Engineer: The target is a DUF4325 domain-containing protein from Hymenobacteraceae: MDARTIKLMDCVTGTSTNTEGLALSLVLLTELKDGNVVKLSLDGCTPMSSSFLNSSFGEVVEEVGMDVIKNQLRLVDYKPSEAKQIKDYLALVSSLVK

The starting antibody Fv, numbered sequentially along each chain, is: VH: QVQLVQSGAEVKKPGSSVKVSCKASGGIFKVFPISWVRQAPGQGLEWMGGILALLDKTNYAQKFQGRVTITADESTSTAYMELSSLRSEDTAVYYCARLTPRRRSLVMDVWGKGTTVTVSS VL: QSVLTQPPSVSAAPGQKVTISCSGSSSNIGSAYISWYQQLPGTAPKLLIYDNNKRSSGIPDRFSGSKSGTSATLGITGLQTGDEADYYCGTGGWYLWDPAVFGGGTKLTVL

The predicted pose of the binder on its target:
């Protein structure tokens, strides 16, 4: 399995809209469904709205499930607040999905 | 507003190659796949393949595997489709289209105007 | 490979309703979201319907889509002469790891 570093801000024009989040979800799902490990760099990441989280990480977890995310998606170059936001989001969505 | 501008019409001999360009304006080029779809005279739409430039990943229709090469140049926001070993049956209009993610699908919501390629002796 | 079957032609008078079918299998239509494209004479295709029943921006509500089982349907009400075109159903693409697949197309004639 190859690990690839992908900079979040290279995938999107911003982090505030559903359309922007869907662009990130396309990139992540392309790699994750190929069985690859993704190092997602949050270097330079702007504040993430709930719309962005829903259309990015929300779509990813809905499609591949938390087991794939836990095994294949790794956050790097993040501020602690960004990691907490994403982890809290994923914990919430996974508790609602069962 | 995203637009896709394609190169002009081409007339080619059998056995040669053609390279069609598709320049994107507006929006982020490298994060949306560019697909190539052709249409022979009086015929339907036929998907040839596509590229996601950010990941340098291509996918080709089995029919064209080995004859088609799809590339992208991020610096010019341009995708290219090259079809080799041309035959008369390759006479068609060649479209590029951008795939845009929707909630549960990818859709070709932006199309180029097409490039007519005529293969004749 | 996956085949999407459309009638080769349909016709109806101005003001009437027409439906265009798209038939496939459980492995293509049954598990995928369907798009519909309009191709006016001499032009590139244009997206009408995505995700089975969602209209693309600027598409009037007299265009509708539905999917049931292995069949999808494009409905057009209040037919106008400007609706005379070829119509394609489609599914697949890069994201879903399926090649994009189009139906054979349906020529709509407004008489």
């Amino acid at each position: 399995m190859d690990a690839r570093t992908i900079k979040l801000m290279d995938c999107v024009t911003g982090t505030s809209t559903n359309t922007e989040g869907l662009a990130l979800s396309l990139v992540l799902l392309t790699e994750l469904k190929d069985g690859n490990v993704v190092k997602l760099s949050l270097d330079g990441c702007t504040p993430m709205s709930s719309s962005f989280l829903n259309s990015s990480f929300g779509e990813v977890v809905e499609e591949v499930g938390m087991d794939v995310i836990k095994n294949q998606l790794r956050l790097v170059d993040y501020k602690p607040s960004e990691a907490k936001q994403i982890k809290d989001y994923l914990a919430l969505v996974s508790s609602l999905v069962k | 507003q995203v637009q896709l501008v394609q190169s002009g019409a081409e007339v080619k001999k059998p056995g040669s190659s053609v390279k069609v360009s598709c320049k994107a304006s507006g929006g982020i080029f490298k994060v949306f796949p560019i697909s190539w779809v052709r249409q022979a005279p009086g015929q339907g739409l036929e998907w040839m393949g596509g590229i996601l430039a950010l990941l340098d990943k291509t996918n080709y229709a089995q029919k064209f595997q080995g004859r088609v090469t799809i590339t992208a140049d991020e610096s010019t926001s341009t995708a290219y489709m090259e079809l080799s070993s041309l035959r008369s049956e390759d006479t068609a209009v060649y479209y590029c289209a951008r795939l845009t993610p929707r909630r549960r699908s990818l859709v070709m919501d932006v199309w180029g105007k097409g490039t007519t390629v005529t293969v004749s002796s | 490979q996956s085949v999407l079957t459309q009638p080769p032609s349909v016709s109806a008078a101005p003001g009437q309703k027409v439906t265009i079918s798209c038939s496939g299998s459980s492995s293509n239509i049954g598990s995928a979201y369907i798009s519909w494209y309009q191709q006016l004479p001499g032009t590139a295709p244009k997206l009408l319907i995505y995700d089975n029943n969602k209209r693309s921006s600027g598409i009037p509500d007299r265009f509708s889509g539905s999917k049931s089982g292995t069949s999808a349907t494009l409905g057009i009400t209040g037919l106008q002469t400007g609706d005379e075109a070829d119509y394609y159903c489609g599914t697949g693409g890069w994201y879903l790891w399926d090649p994009a697949v189009f139906g054979g197309g349906t020529k709509l004639t407004v008489l």

Analyst: All structures and binding outcomes here are computed, and none has been checked by experiment.

Engineer: What does heavy K30Y do in CDR-H1?

Analyst: It is expected to reduce affinity. Lysine rests against target Asp10, whereas tyrosine hydrogen-bonds to that residue's backbone. The new bond apparently does not make up for losing a flexible, positive side chain beside an acid. We keep the starting design.

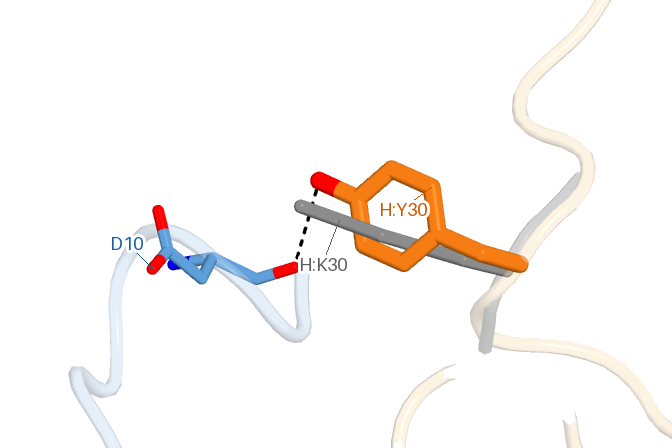
Heavy K30Y near target Asp10, with the old side chain gray, the new one orange and target residues blue. Each close-up shows one of several predicted models, with close polar atoms joined by dashes; a bond that most other predictions lack is treated as absent in the text.

Engineer: And light W97H, in CDR-L3?

Analyst: That is a large predicted gain, and the mutant becomes the working design. Tryptophan lies against target Thr30, Lys33 and Asp34, while histidine has no stable contact, and heavy Lys30 also loosens from target Asp10. Lost contacts don't explain a gain, though the bulky ring may have kept the loop from settling well.

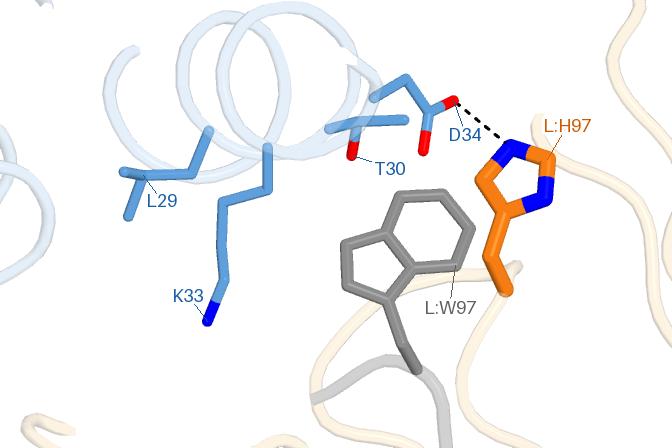
Light W97H with target Leu29, Thr30, Lys33 and Asp34.

Engineer: How does heavy K57Y fare in CDR-H2?

Analyst: It is expected to reduce affinity sharply. Both side chains touch target Thr30, but only lysine forms salt bridges with target Glu31 and Asp34. Heavy Leu54 also loses target Cys11. This acidic patch seems to need a positive partner.

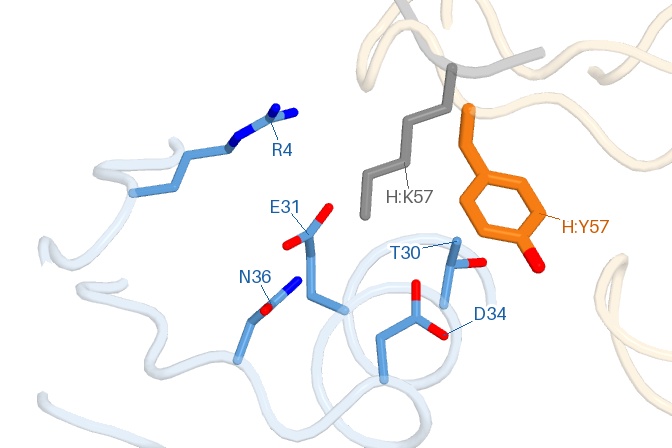
Heavy K57Y with target Arg4, Thr30, Glu31, Asp34 and Asn36.

Engineer: What about heavy R104K, in CDR-H3?

Analyst: The result is a predicted loss. Arginine both leans on target Glu62 and forms a salt bridge with it. Lysine pairs with target Glu59 and Glu62 but gives up the close packing. That may be the cost, since the extra ion pair brings no net benefit.

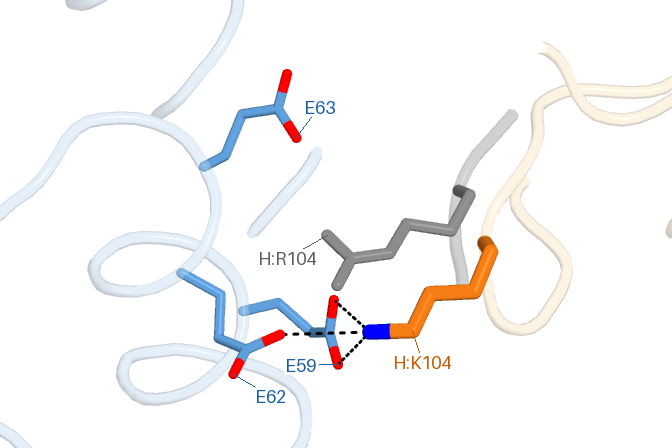
Heavy R104K with target Glu59, Glu62 and Glu63.

Engineer: Further along that loop, what happens with heavy L106Y?

Analyst: A large loss is predicted. Tyrosine meets target Leu26 just as leucine does, but heavy Leu54 loses target Cys11 and light Tyr95 loses target Leu29. I infer that the larger ring pushes other parts of the interface out of place.

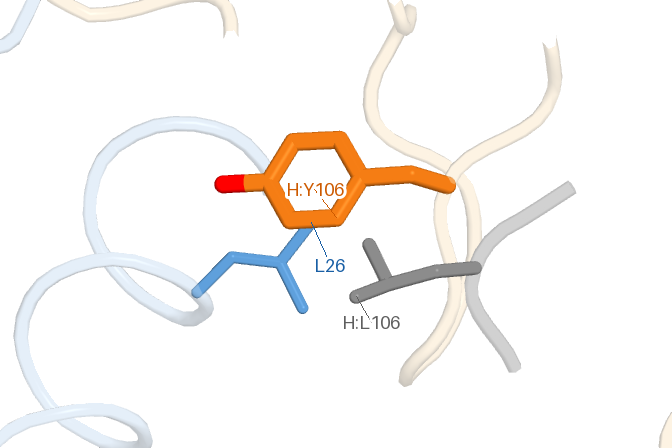
Heavy L106Y beside target Leu26.

Engineer: Suppose we combine heavy I28N with light W94G and H97F.

Analyst: Together they are expected to reduce affinity greatly. Heavy Ile28 sits against target Thr13, whereas asparagine only grazes target Asp10, Cys11 and Val12. Light Gly94 loses tryptophan's faint touch on target Leu26, and light Phe97 just reaches target Thr30. Less nonpolar packing could be responsible, but no edit can be singled out.

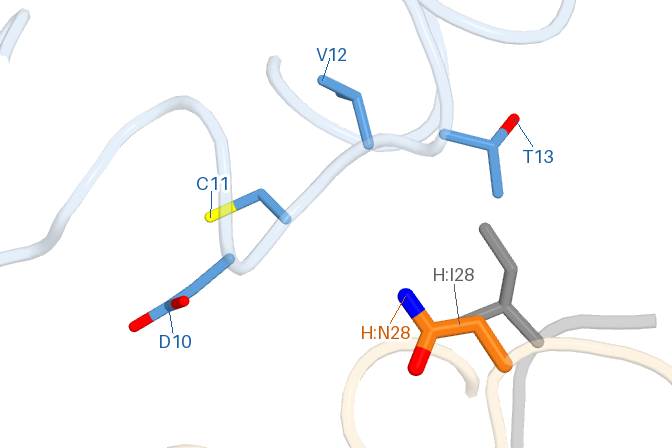
Heavy I28N with target Asp10, Cys11, Val12 and Thr13.

Engineer: What does light Y95N do?

Analyst: It gives a predicted loss. In the working design, this CDR-L3 tyrosine spreads across target Leu26, Leu29, Thr30 and Lys33, along one face of a helix. Asparagine holds none of them steadily, and is probably too short and polar to cover that surface.

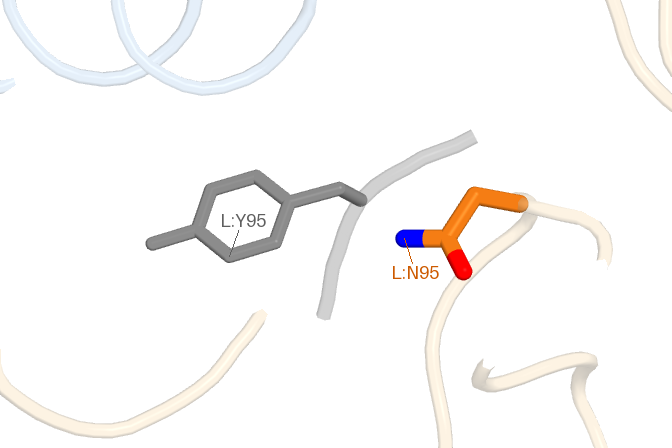
Light Y95N, with the old binder laid onto the new pose and no target residue close enough to draw.

Engineer: And heavy R102P, in CDR-H3?

Analyst: Predicted affinity falls steeply. Either residue only brushes target Leu22, so the changes lie elsewhere. Heavy Val31 gains target Val27 and heavy Phe32 gains target Leu26, while heavy Leu54 loses target Cys11. Proline restricts the backbone and may reshape the loop, shifting how the antibody sits.

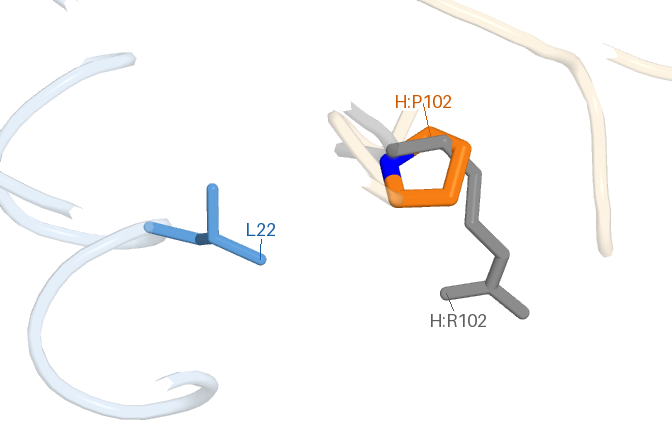
Heavy R102P near target Leu22.

Engineer: How does light Y95R compare with the working design?

Analyst: It is expected to reduce affinity. Tyrosine's broad coverage of the helix shrinks to glancing contacts with target Leu29 and Lys33, and heavy Leu54 loses target Cys11. Arginine has the length, but its charged tip seems a poor substitute for a ring beside leucines and a lysine.

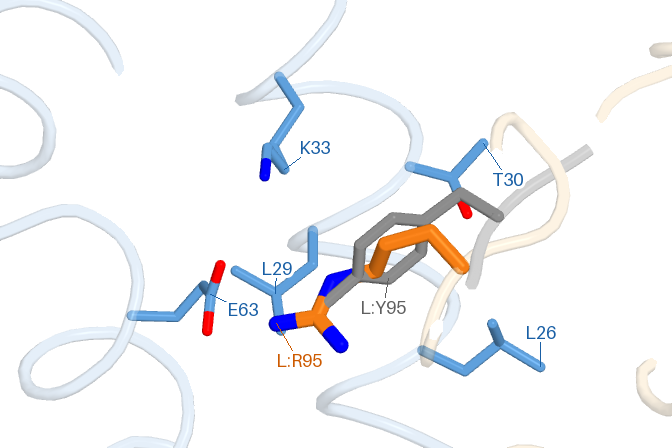
Light Y95R with target Leu26, Leu29, Thr30, Lys33 and Glu63.

Engineer: What comes of heavy L55V, R103Y and R104M together?

Analyst: A large predicted loss, and the mutant cannot be placed reliably on the target, so its contacts are unknown. In the working design, heavy Leu55 in CDR-H2 nestles among target Arg4, Ile6, Val27, Thr30 and Glu31, with a backbone hydrogen bond to Arg4. Heavy Arg103 and Arg104 pair with target Glu59 and Glu62, respectively. Shortening the leucine while removing both charges may weaken separate anchors at once.

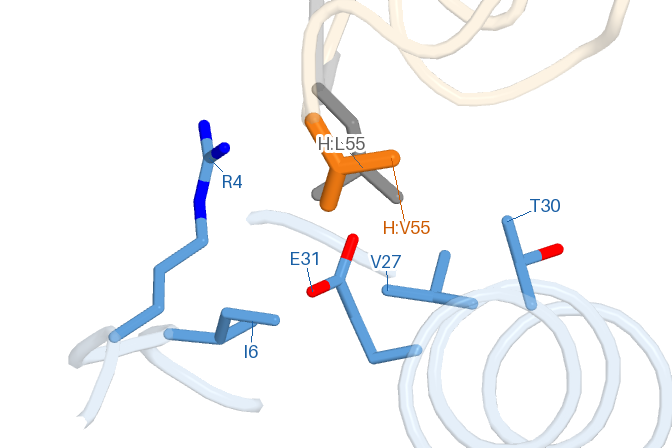
Heavy L55V with target Arg4, Ile6, Val27, Thr30 and Glu31.

Engineer: And heavy L52I, R102I and L106F?

Analyst: This mutant is expected to reduce affinity substantially. Heavy Ile52 still meets target Thr30, heavy Ile102 still skims target Leu22, and heavy Phe106 still meets target Leu26. Heavy Arg104 gains a salt bridge to target Glu63, while heavy Leu54 loses target Cys11. The result echoes L106Y, suggesting that a ring fits poorly there, though the other edits could contribute.

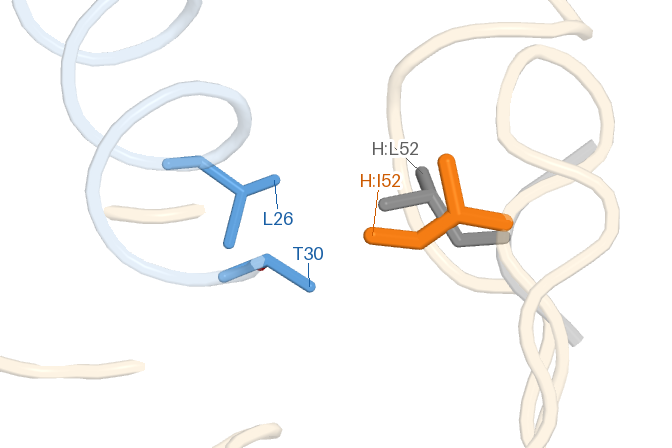
Heavy L52I with target Leu26 and Thr30.

Engineer: What about heavy K30R, F32M and S105H?

Analyst: The combination is a predicted loss. Heavy Arg30 turns a marginal contact with target Asp10 into a hydrogen bond to its backbone. Heavy Met32 loses phenylalanine's slight contacts with target Ala23 and Leu26, and heavy position 105 engages nothing steadily before or after. Heavy Leu106 also slips off target Leu26. Thinner coverage of that leucine may matter, but the edits' effects can't be separated.

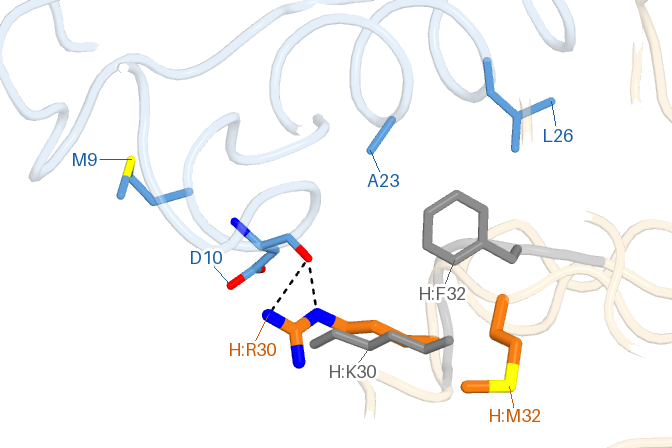
Heavy K30R and F32M with target Met9, Asp10, Ala23 and Leu26.

Engineer: What does light L96R do in CDR-L3?

Analyst: It is expected to enhance affinity, and it joins the working design. Leucine has no lasting contact with the target, whereas arginine forms a salt bridge with target Asp34. The likely benefit is that an idle position now complements the same acidic patch that heavy Lys57 binds.

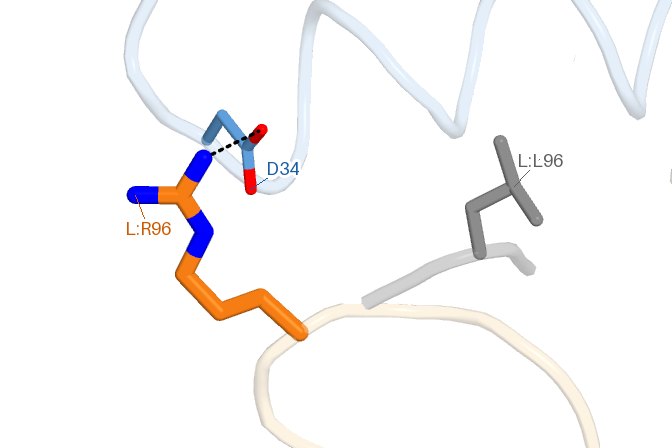
Light L96R near target Asp34, with the old binder laid onto the new pose.

Engineer: And heavy R104I?

Analyst: That brings a predicted loss. The salt bridge to target Glu62 disappears, and isoleucine only grazes target Glu59. A branched, nonpolar side chain probably has little to offer these glutamates.

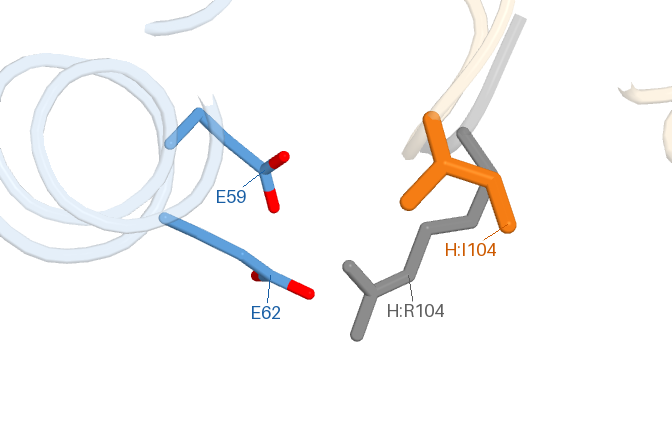
Heavy R104I with target Glu59 and Glu62.

Engineer: How do heavy L54I, R104G and L106I fare together?

Analyst: They give a predicted gain, and all three enter the working design. Heavy Leu54 by now contacts only target Val27, while isoleucine also reaches target Asp10 and Cys11. Heavy Gly104 trades the salt bridge with target Glu62 for a backbone hydrogen bond to target Glu59, perhaps because glycine lets the loop approach closely. Heavy Ile106 keeps the contact with target Leu26. The credit belongs to the set, as none is tested alone.

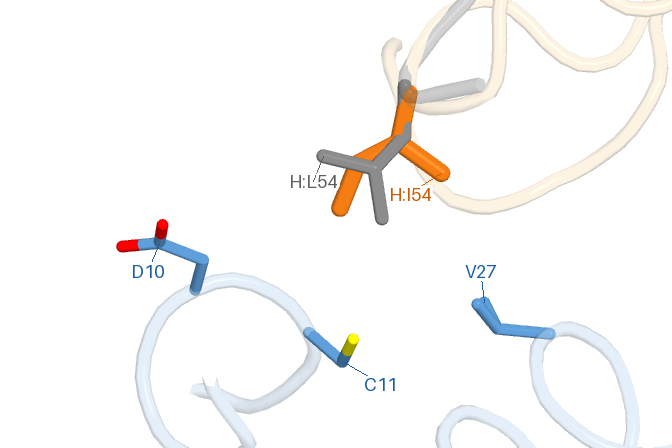
Heavy L54I with target Asp10, Cys11 and Val27.

Engineer: What happens with heavy R102N?

Analyst: Predicted affinity is essentially unchanged, so the working design keeps arginine. Both residues make only fleeting contact with target Leu22 and Glu59. The charge looks dispensable, which fits the idea that proline's trouble here lies in the backbone.

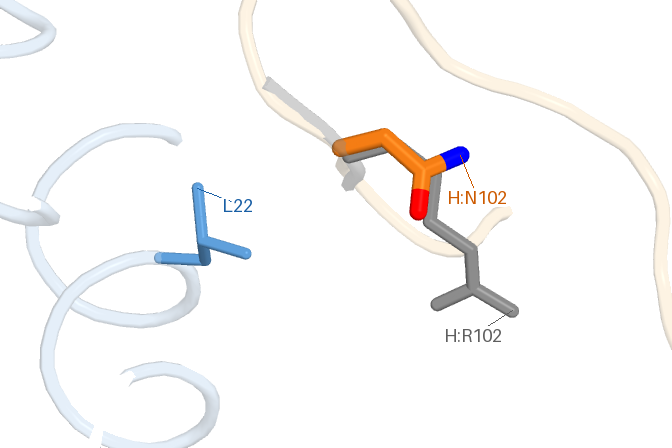
Heavy R102N near target Leu22.

Engineer: And light Y95H?

Analyst: It is expected to reduce affinity. Histidine stays against target Thr30 and adds a hydrogen bond to target Asp34, but gives up tyrosine's contacts with target Leu26, Leu29 and Lys33. Light Trp94 also loses its hydrogen bond to target Thr30. As with asparagine and arginine, the likely shortfall is coverage of the helix.

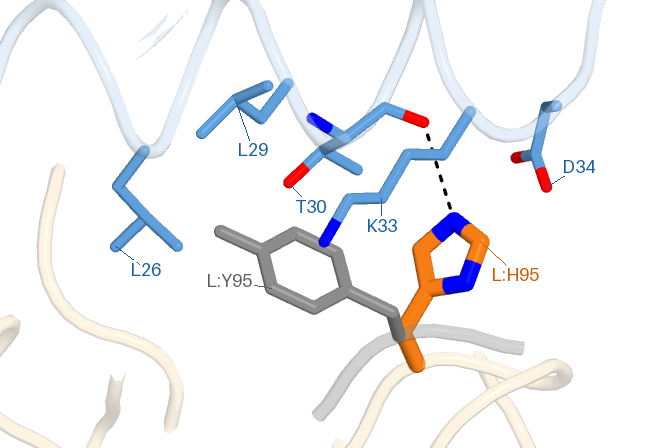
Light Y95H with target Leu26, Leu29, Thr30, Lys33 and Asp34.

Engineer: What does heavy R103H do?

Analyst: No clear change in affinity is predicted, and arginine stays. Its salt bridges with target Glu59 and Glu62 become hydrogen bonds to the same residues. A polar partner seems to suffice here, even without a full charge.

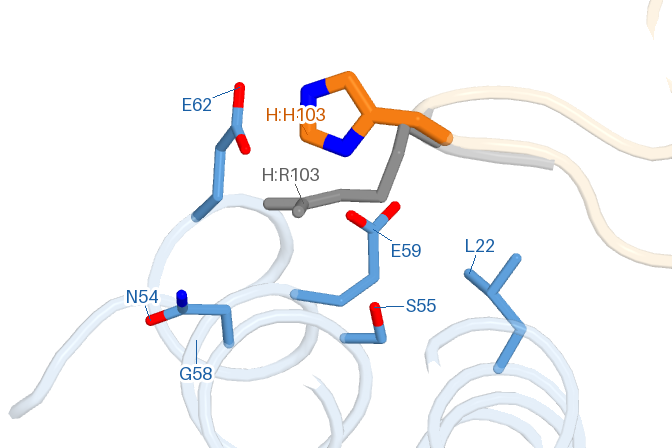
Heavy R103H with target Leu22, Asn54, Ser55, Gly58, Glu59 and Glu62.

Engineer: Which design is best overall?

Analyst: The one carrying light W97H and L96R with heavy L54I, R104G and L106I. It has a confidently modelled interface and a large predicted gain over the start.

Its sequence is: VH: QVQLVQSGAEVKKPGSSVKVSCKASGGIFKVFPISWVRQAPGQGLEWMGGILAILDKTNYAQKFQGRVTITADESTSTAYMELSSLRSEDTAVYYCARLTPRRGSIVMDVWGKGTTVTVSS VL: QSVLTQPPSVSAAPGQKVTISCSGSSSNIGSAYISWYQQLPGTAPKLLIYDNNKRSSGIPDRFSGSKSGTSATLGITGLQTGDEADYYCGTGGWYRHDPAVFGGGTKLTVL

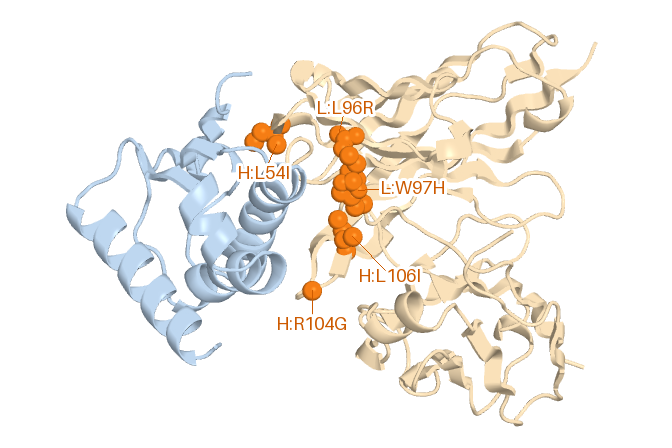
The final complex, with the target pale blue, the binder pale orange and side chains that differ from the start as orange spheres.

Engineer: So what does this target want from a binder?

Analyst: The predictions favor close nonpolar coverage of the target helix bearing Leu22, Leu26, Val27, Leu29 and Thr30. Light Tyr95 supplies a broad ring that no tested replacement matches, alongside light Trp94 and heavy Pro33, Leu52, Pro101 and Ile106. Aliphatic heavy Ile54 and Leu55 extend that coverage toward target Cys11 and Ile6.

Around this core, they favor positive heavy Lys57 against target Glu31 and Asp34, and light Arg96 against Asp34. Target Glu59 and Glu62 suit arginine or histidine at heavy 103, with glycine at heavy 104 favored as part of its combination.

They disfavor tryptophan at light 97, aromatic rings at heavy 106, proline at heavy 102, and tyrosine in place of heavy Lys30 or Lys57. A new hydrogen bond or salt bridge tends not to pay in these models when it costs existing packing.